# Designing a minibinder for a loop-rich site on a PEP-CTERM protein

A phenylalanine just past the end of a strand is the landmark of this site on a PEP-CTERM protein sorting domain-containing protein from Pseudomonadota. The surface around it is built almost entirely of loops, which mix hydrophobic side chains with asparagines, acidic residues and exposed backbone. The binder was a helical miniprotein of 74 residues.

Target sequence: MIATAAVTAAASSPLAAQANVEVLNEGFASLSGLTDWDRINRSVPAGIGWFQGNSDIFGAQSGAANSYAAANFLGATNGIGIVDNWLITPTLTLSGLTTLSFFTNRELVDGFDDLIEVRFSSGSGTDAAGFDTLLATIGGATDFPADWQQWSANLTVEGEGRFAFRYLGDPAVLSYVGLDTVRVVTAVPEPGGLLLLASGLGVLGLMRRRERQ

Starting binder sequence: MTLKELFRQMEVLQDLSEEELDKFVEYFKIRVLPYSGYTEEDIQNMPDEELEEFLEVVKQHFKKYIKTKERQEQ

In silico complex, binder last:
Amino acid sequence: MIATAAVTAAASSPLAAQANVEVLNEGFASLSGLTDWDRINRSVPAGIGWFQGNSDIFGAQSGAANSYAAANFLGATNGIGIVDNWLITPTLTLSGLTTLSFFTNRELVDGFDDLIEVRFSSGSGTDAAGFDTLLATIGGATDFPADWQQWSANLTVEGEGRFAFRYLGDPAVLSYVGLDTVRVVTAVPEPGGLLLLASGLGVLGLMRRRERQ
Amino acid sequence: MTLKELFRQMEVLQDLSEEELDKFVEYFKIRVLPYSGYTEEDIQNMPDEELEEFLEVVKQHFKKYIKTKERQEQ
Repeated sequence: MIATAAVTAAASSPLAAQANVEVLNEGFASLSGLTDWDRINRSVPAGIGWFQGNSDIFGAQSGAANSYAAANFLGATNGIGIVDNWLITPTLTLSGLTTLSFFTNRELVDGFDDLIEVRFSSGSGTDAAGFDTLLATIGGATDFPADWQQWSANLTVEGEGRFAFRYLGDPAVLSYVGLDTVRVVTAVPEPGGLLLLASGLGVLGLMRRRERQ
Repeated sequence: MTLKELFRQMEVLQDLSEEELDKFVEYFKIRVLPYSGYTEEDIQNMPDEELEEFLEVVKQHFKKYIKTKERQEQ
């Protein structure tokens, strides 16, 4: 009796399912109520910091019409000097592959060069120092859409970290920007091999950019 | 005195049509005044010397406003 066994080498690796957890989801219903966020105006001379959205200019991406964070050229007093205005998340506990997502907007009016840098700093703190990792630049050499646009950035980190949104430039060419729906999702550690693989890829995972216009 | 009446008296703004002046007053009320640290009541009650300094600031905002409109038309 000869049993002919067709050995089907089904060498299929199951698709790795990356469990994740949302560690931040902020819709800016009340910016003044966010006492664990830091608003630091490093403009010269310093005027207004990041402030509650003005729905007379445009409405929020989500929620009540004024439920977004805004910044404008009066970050420097009287609109003269240099704007350098920081909005910094609470310290978050991060585990491997981490995705930051957010929405930006600016007025539907040409002639401005609004600029937001999105940055990361490992560790904890309440200062604008140490944000050496640039995750995204909205505006400047890239386009700044004049409609609510979603952005995302990936990084692989372990431990505490903070994200920052920096509105900066010459106030003569700045106008008014909005930021909404800031989310941070981080991986839940998997048993050794999958976590190591994910960690190895995260630093190479560059920000997905929807803009080029 | 309203902001429009005050701005109409400024030499730098005297050449604006009524429509152009209305647009700048609206721009100032929406984009500047809420972030300036002043209310309209504060401006109405300013002593003359302080008001002169305020009007110099308004001139700077008008210069930006005009440059912005010129860029929009390019």

All structures and binding effects described here were computed rather than measured, and they may be mistaken.

That phenylalanine, target Phe73, initially lay against the binder's helix 4, which ran from target Asn78 and Ile80 to the loop spanning Val109 to Phe112. Binder helix 2 covered the patch around target Ile48, Phe51 and Ile57. Each variant was made from, and compared with, the best design so far, called the template. Edits always refer to binder residues.

## Tyr35 to Arg

Changing Tyr35 to Arg, in helix 2, ranked far lower than the starting template. The tyrosine had rested against target Ile48, Phe51 and Leu74 while hydrogen bonding to Asn54. With arginine, no reliable binding arrangement emerged. A flexible, charged side chain was probably a poor substitute for a ring on this largely hydrophobic patch.

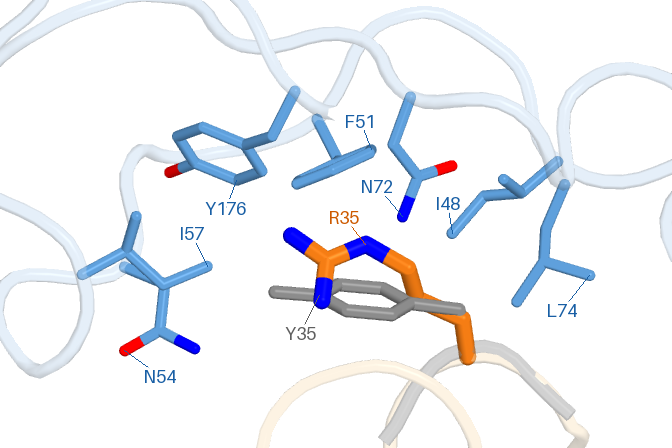
Tyr35 to Arg, overlaid on the template pose near target Ile48, Phe51, Asn54 and Leu74, with the old side chain gray, the new one orange and target residues blue. The close-ups each come from a single predicted structure, whose polar contacts are dashed; only those that persist from model to model count as bonds in the text.

## Ile30 to Asp and Gln72 to Tyr

The variant combining Ile30 to Asp with Gln72 to Tyr scored far below the template. In helix 2, Ile30 had touched target Ile57; near the end of helix 4, Gln72 had met target Val109 and hydrogen bonded to the Asp110 backbone. The variant could not be placed with confidence. Putting a charge beside Ile57 and replacing a slim amide with a ring were both plausible liabilities, but their effects could not be separated.

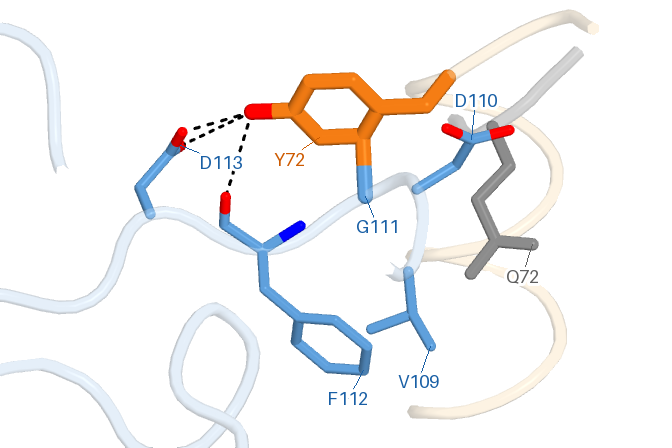
Gln72 to Tyr beside target Val109, Asp110, Gly111 and Phe112.

## Arg31 to His and Asp48 to Glu

Together, Arg31 to His and Asp48 to Glu ranked far higher, and this variant became the template. Arg31, in helix 2, had lain against target Ile57 and formed a salt bridge with Glu107. Histidine kept the Ile57 contact and reached Glu107 through a hydrogen bond, so its compact ring may have suited this mixed surface. Position 48, in helix 4, had no lasting target contact in either form, though that did not rule out a contribution.

Elsewhere, binder Lys64 traded its hydrogen bond to the target Ala172 backbone for packing against that residue, and binder Gln72 left Val109.

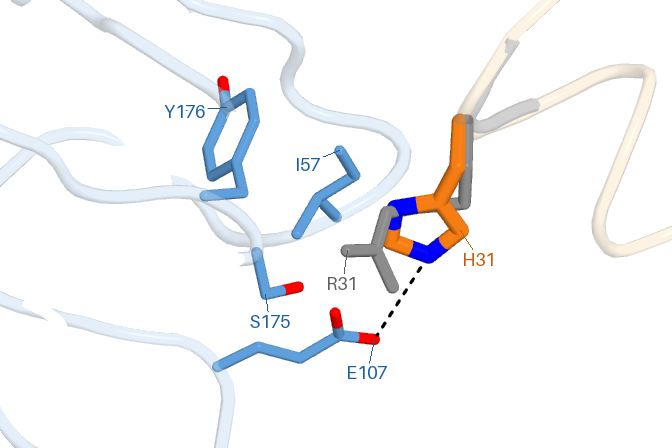
Arg31 to His with target Ile57, Glu107, Ser175 and Tyr176.

## Lys64 to Gln and Thr68 to Ile

Editing Lys64 to Gln and Thr68 to Ile, both in helix 4, was predicted to destabilize the complex severely. Lys64 had lain along target Phe73 and Ala172 and hydrogen bonded to the backbone of Pro171 and Leu174, while Thr68 had touched Phe112. The model found no convincing pose for the variant. Shorter, neutral glutamine may have failed to engage the backbone carbonyls as lysine did, although the bulkier isoleucine could also have been responsible.

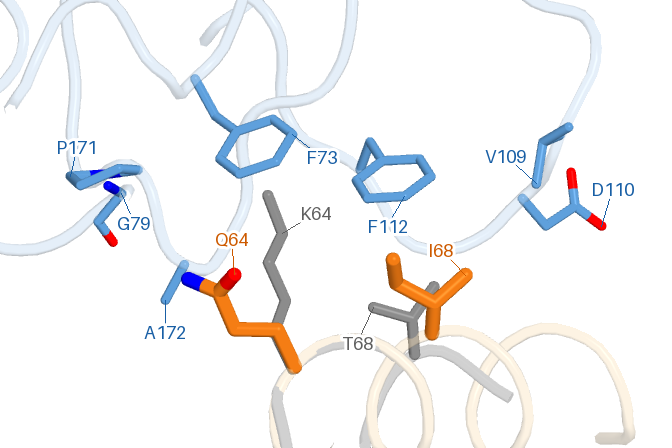
Lys64 to Gln and Thr68 to Ile, overlaid on the template pose near target Phe73, Phe112, Pro171 and Ala172.

## Tyr35 to Phe

With Tyr35 to Phe, the design scored far below the template. The edit removed only the hydroxyl, leaving a ring that could in principle still cover target Ile48, Phe51 and Leu74, yet the binder's placement became uncertain. This suggested that the hydrogen bond to target Asn54 mattered, and that hydrophobic bulk alone was insufficient.

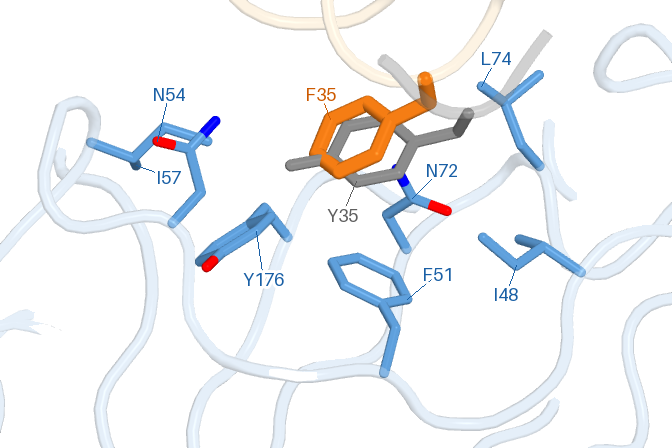
Tyr35 to Phe among target Ile48, Phe51, Asn54 and Leu74.

## Ile30 to Met and Gln72 to Met

Pairing Ile30 to Met with Gln72 to Met ranked far lower. Met30 still touched target Ile57 and also reached Asp56. Met72 stayed against target Asp110 but lost glutamine's hydrogen bond to its backbone. That lost bond, or the exchange of a rigid branched side chain for a flexible one at position 30, could have explained the drop.

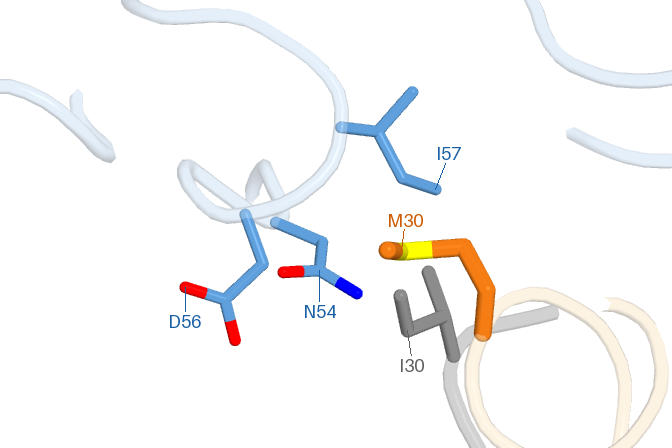
Ile30 to Met near target Asn54, Asp56 and Ile57.

## Gln60 to Lys

A large destabilization was predicted for Gln60 to Lys in helix 4. Both the old and new side chains rested against target Ile80, so the contacts did not explain the result. An added positive charge beside a hydrophobic residue was one possible cost.

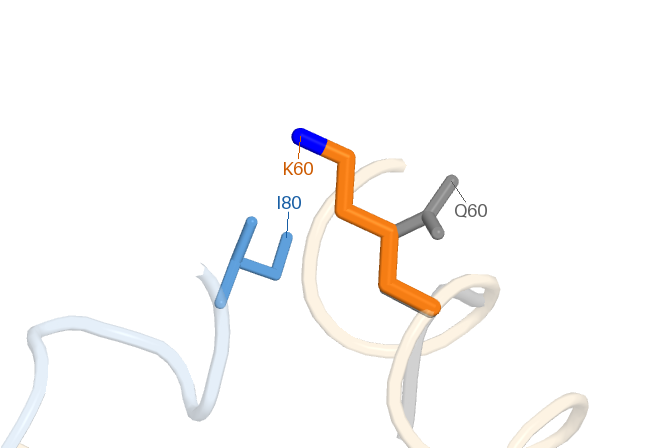
Gln60 to Lys beside target Ile80.

## Ile30 to His

On its own, Ile30 to His scored far below the template. Position 30 lost its contact with target Ile57 and instead made a backbone hydrogen bond to Asn54. The binder shifted: its Lys64 gained target Phe112 but left Phe73, Tyr35 left Leu74, and Gln60 left Ile80. A polar ring apparently supported this pose less well than isoleucine, with consequences reaching both helices.

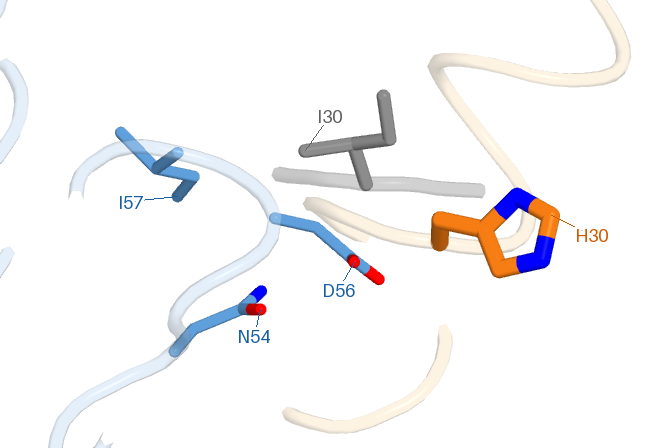
Ile30 to His near target Asn54, Asp56 and Ile57.

## Gln72 to Phe

The Gln72 to Phe variant ranked lower, by a clear but more moderate margin. Glutamine had touched target Asp110 and hydrogen bonded to its backbone, whereas phenylalanine found no persistent partner. Binder His31 also moved off Ile57 and against Glu107, and Lys64 lost its packing with Ala172. The ring seemed to give up a polar contact without finding a hydrophobic one.

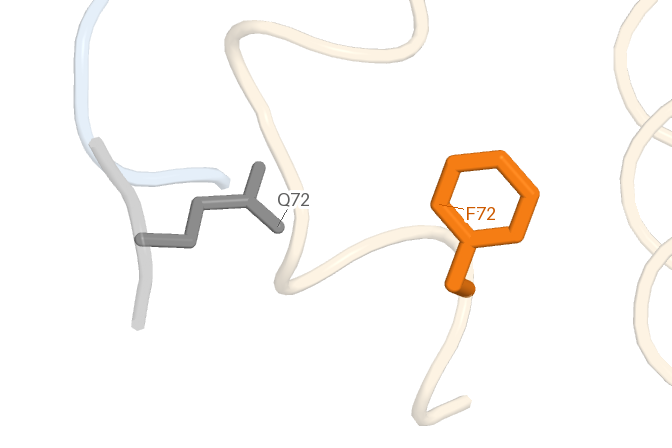
Gln72 to Phe, with the earlier binder overlaid on the new pose and no target residue close enough to be drawn.

## Ile30 to Thr and Tyr35 to Leu

Making both Ile30 to Thr and Tyr35 to Leu was predicted to destabilize the complex greatly. Thr30 retained target Ile57 and added a backbone hydrogen bond to Asn54. Leu35 kept Phe51 and Leu74 but lost Ile48 and tyrosine's bond to Asn54. Nearby contacts rearranged, with binder Tyr27 and His31 meeting target Phe73 as His61 left it. The result fitted a need for tyrosine at position 35, though the threonine may have shared the blame.

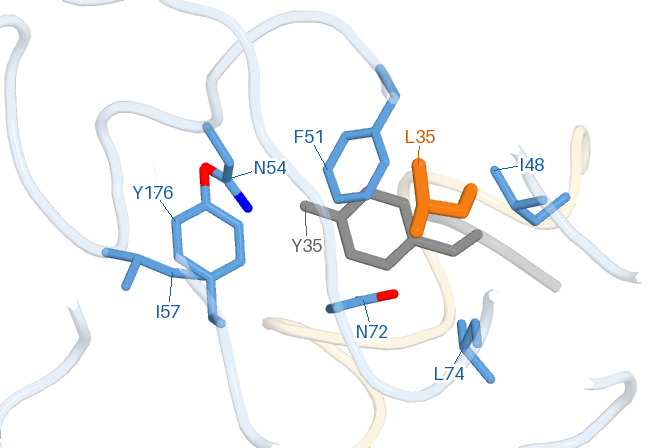
Tyr35 to Leu among target Ile48, Phe51, Asn54 and Leu74.

## Ser17 to Asn

Ser17 to Asn, in a binder loop, ranked far higher and was carried forward as the new template. Neither side chain made a sustained contact with the target, yet the pose changed. Binder Val32 took over target Leu74 from Tyr35, and Tyr38 now lay against Asn78 and hydrogen bonded to it. Binder Val57 left Asn78, and Gln60 left Ile80.

Helix 4 also engaged differently. Its His61 now occupied the site at target Pro171 and Leu174 previously held by Lys64, which had moved toward Gly111 and Phe112. Asparagine may have altered the loop's shape and thus the arrangement of the helices, but no direct contact accounted for the gain.

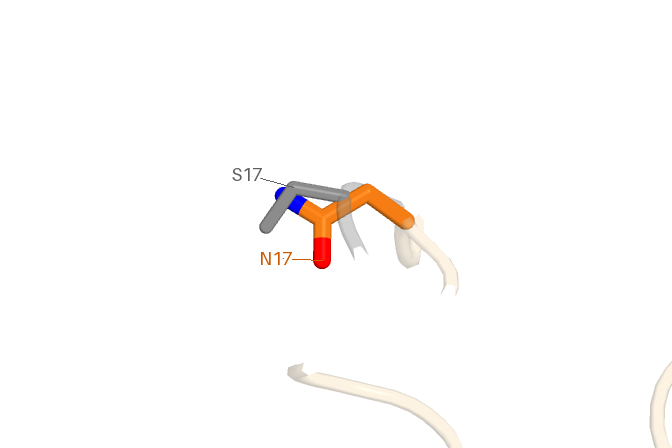
Ser17 to Asn, with no target residue close enough to be drawn.

## His61 to Lys

His61 to Lys, in helix 4, scored about level with the template and was not kept. Like histidine, lysine touched target Phe73 and Phe112 and hydrogen bonded to the Pro171 and Leu174 backbone, although it lost Ala172. Binder Val32 left Leu74, Val57 left Phe73, and Lys64 lost its bond to Ala172. This niche seemed to accept either hydrogen bond donor, in keeping with its earlier occupation by a lysine.

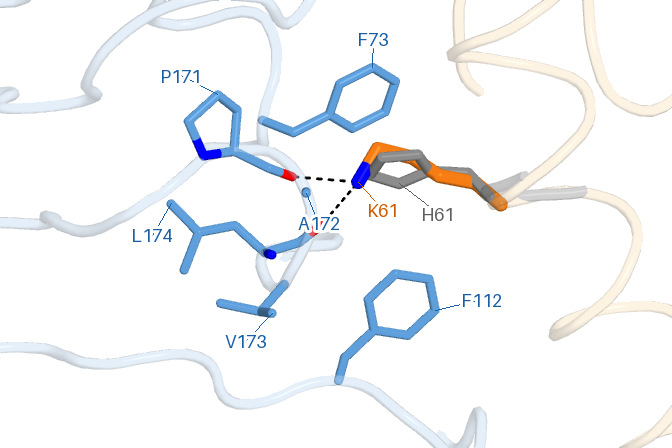
His61 to Lys among target Phe73, Phe112, Pro171, Ala172 and Leu174.

## Val32 to Ile and Lys64 to Arg

The combination of Val32 to Ile and Lys64 to Arg ranked far lower. In helix 2, position 32 switched from target Leu74 to Phe73. Lys64 had touched Gly111 and Phe112 and bonded to the backbone of Gly111 and Ala172; arginine instead lay against Phe73 and bonded to the Pro171 and Leu174 backbone. The binder slid toward its earlier arrangement, separating Tyr38 from target Asn78 and Glu53 from Ile80. Either larger side chain might have driven the shift.

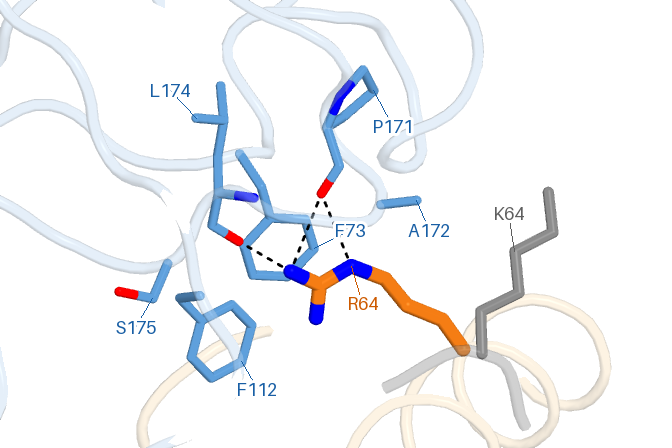
Lys64 to Arg near target Phe73, Phe112, Pro171 and Leu174, with the earlier binder overlaid on the new pose.

## Glu20 to Gln and His31 to Tyr

Glu20 to Gln with His31 to Tyr left the ranking essentially unchanged, so the template stood. Position 20, in helix 2, stayed clear of the target. Tyr31 preserved the contact with target Ile57 and the hydrogen bond to Glu107, and also lay against that glutamate. Binder Tyr65 lost Glu107 and Val109, while Gln72 gained a bond to the Leu108 backbone. Either polar ring appeared workable at position 31.

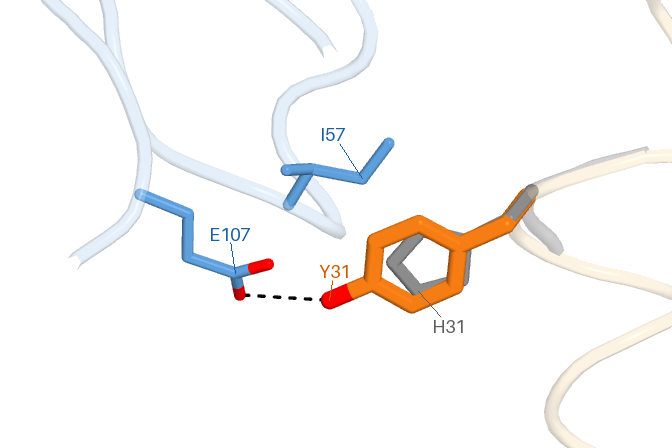
His31 to Tyr beside target Ile57 and Glu107.

## Tyr35 to Thr and Glu53 to Tyr

The variant with Tyr35 to Thr and Glu53 to Tyr scored far below the template. Tyr35 had covered target Ile48 and Phe51 and bonded to Asn54, while Glu53, in helix 4, had touched Ile80. No dependable model of the complex resulted. Threonine offered a hydroxyl but probably lacked tyrosine's reach and surface; the effect of Tyr53 remained unresolved.

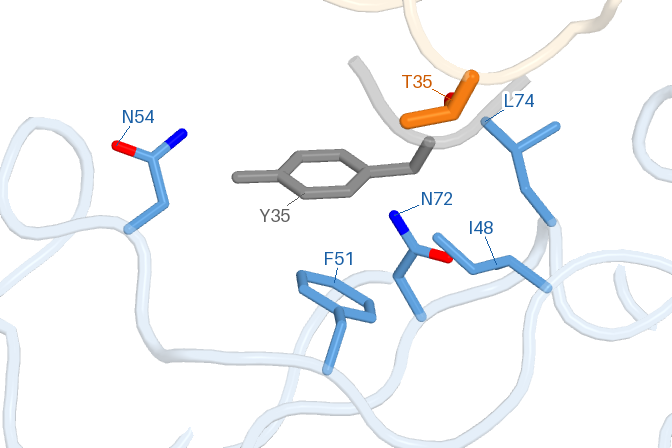
Tyr35 to Thr near target Ile48, Phe51, Asn54 and Leu74.

## Lys64 to Arg and Gln72 to Lys

Lys64 to Arg together with Gln72 to Lys was predicted to destabilize the complex substantially. Arginine again left the target Gly111 region for Phe73 and the Pro171 and Leu174 backbone. Lys72 touched Asp110, where glutamine had only grazed Leu108. As the pose moved, binder Ile30 lost its backbone bond to Asn54, Val32 lost Leu74, and Tyr38 lost its bond to Asn78. A similar shift with a different partner edit pointed toward arginine, though it was never tested alone.

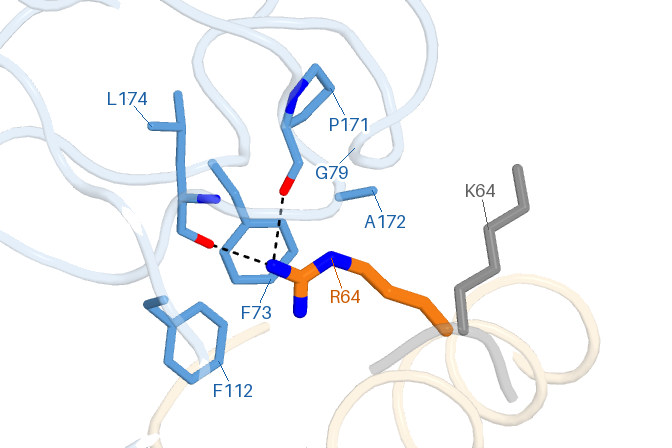
Lys64 to Arg near target Phe73, Pro171, Ala172 and Leu174, with the earlier binder overlaid on the new pose.

## Thr68 to Met

Changing Thr68 to Met ranked far lower. Threonine had touched target Val109 and hydrogen bonded to the Asp110 backbone. Methionine kept Val109 and added Phe112 but lost that bond. The binder shifted, with Lys64 returning to target Phe73, Tyr38 leaving Asn78 and Glu53 leaving Ile80. A small polar side chain probably helped hold helix 4 in register.

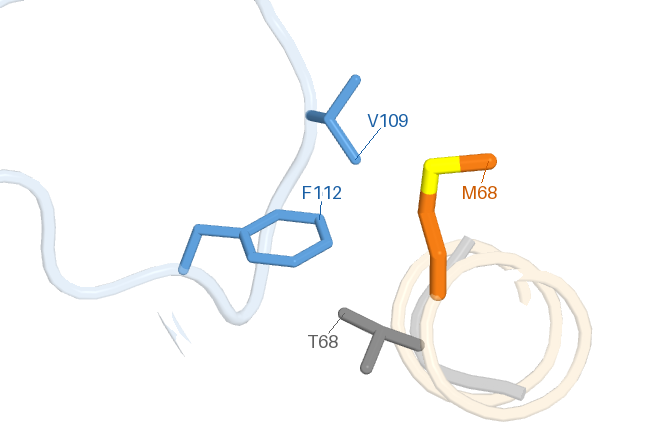
Thr68 to Met near target Val109 and Phe112, with the earlier binder overlaid on the new pose.

## The final design

The best design overall carried Ser17 to Asn, Arg31 to His and Asp48 to Glu. It ranked far higher than the starting binder, and its interface was predicted with confidence.

Final binder sequence: MTLKELFRQMEVLQDLNEEELDKFVEYFKIHVLPYSGYTEEDIQNMPEEELEEFLEVVKQHFKKYIKTKERQEQ

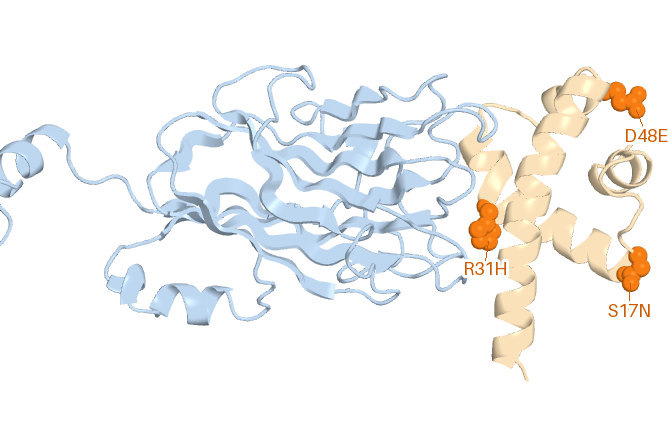
The whole final complex, with the target pale blue, the binder pale orange and the side chains that differ from the start as orange spheres.

## What the target wants from a binder

On helix 2, the predictions favored tyrosine at position 35, with its ring against target Ile48 and Phe51 and a hydrogen bond to Asn54. Even phenylalanine fell far short. Position 31 suited a polar ring, histidine or tyrosine, spanning target Ile57 and Glu107. Isoleucine remained preferred at position 30, although its final contact was a backbone bond to Asn54. Binder Val32 covered target Leu74, and Tyr38, in the following loop, engaged Asn78.

On helix 4, the models favored hydrogen bond donors facing the target's loop backbone: histidine or lysine at 61 for Pro171 and Leu174, lysine at 64 for Gly111 and Ala172, and threonine at 68 for Asp110. Around them, binder Glu53, Phe54 and Val57 covered the surface formed by target Phe73 and Asn78 to Ile80, Tyr65 met Glu107 and Val109, and Arg71 formed a salt bridge with Asp110.

The predictions argued against replacing Tyr35 or enlarging the side chains at 64 and 68. In the earlier pose, they also disfavored lysine at 60 and phenylalanine at 72. Away from the interface, they favored asparagine at 17, so the binder's loops deserve attention alongside its contact surface.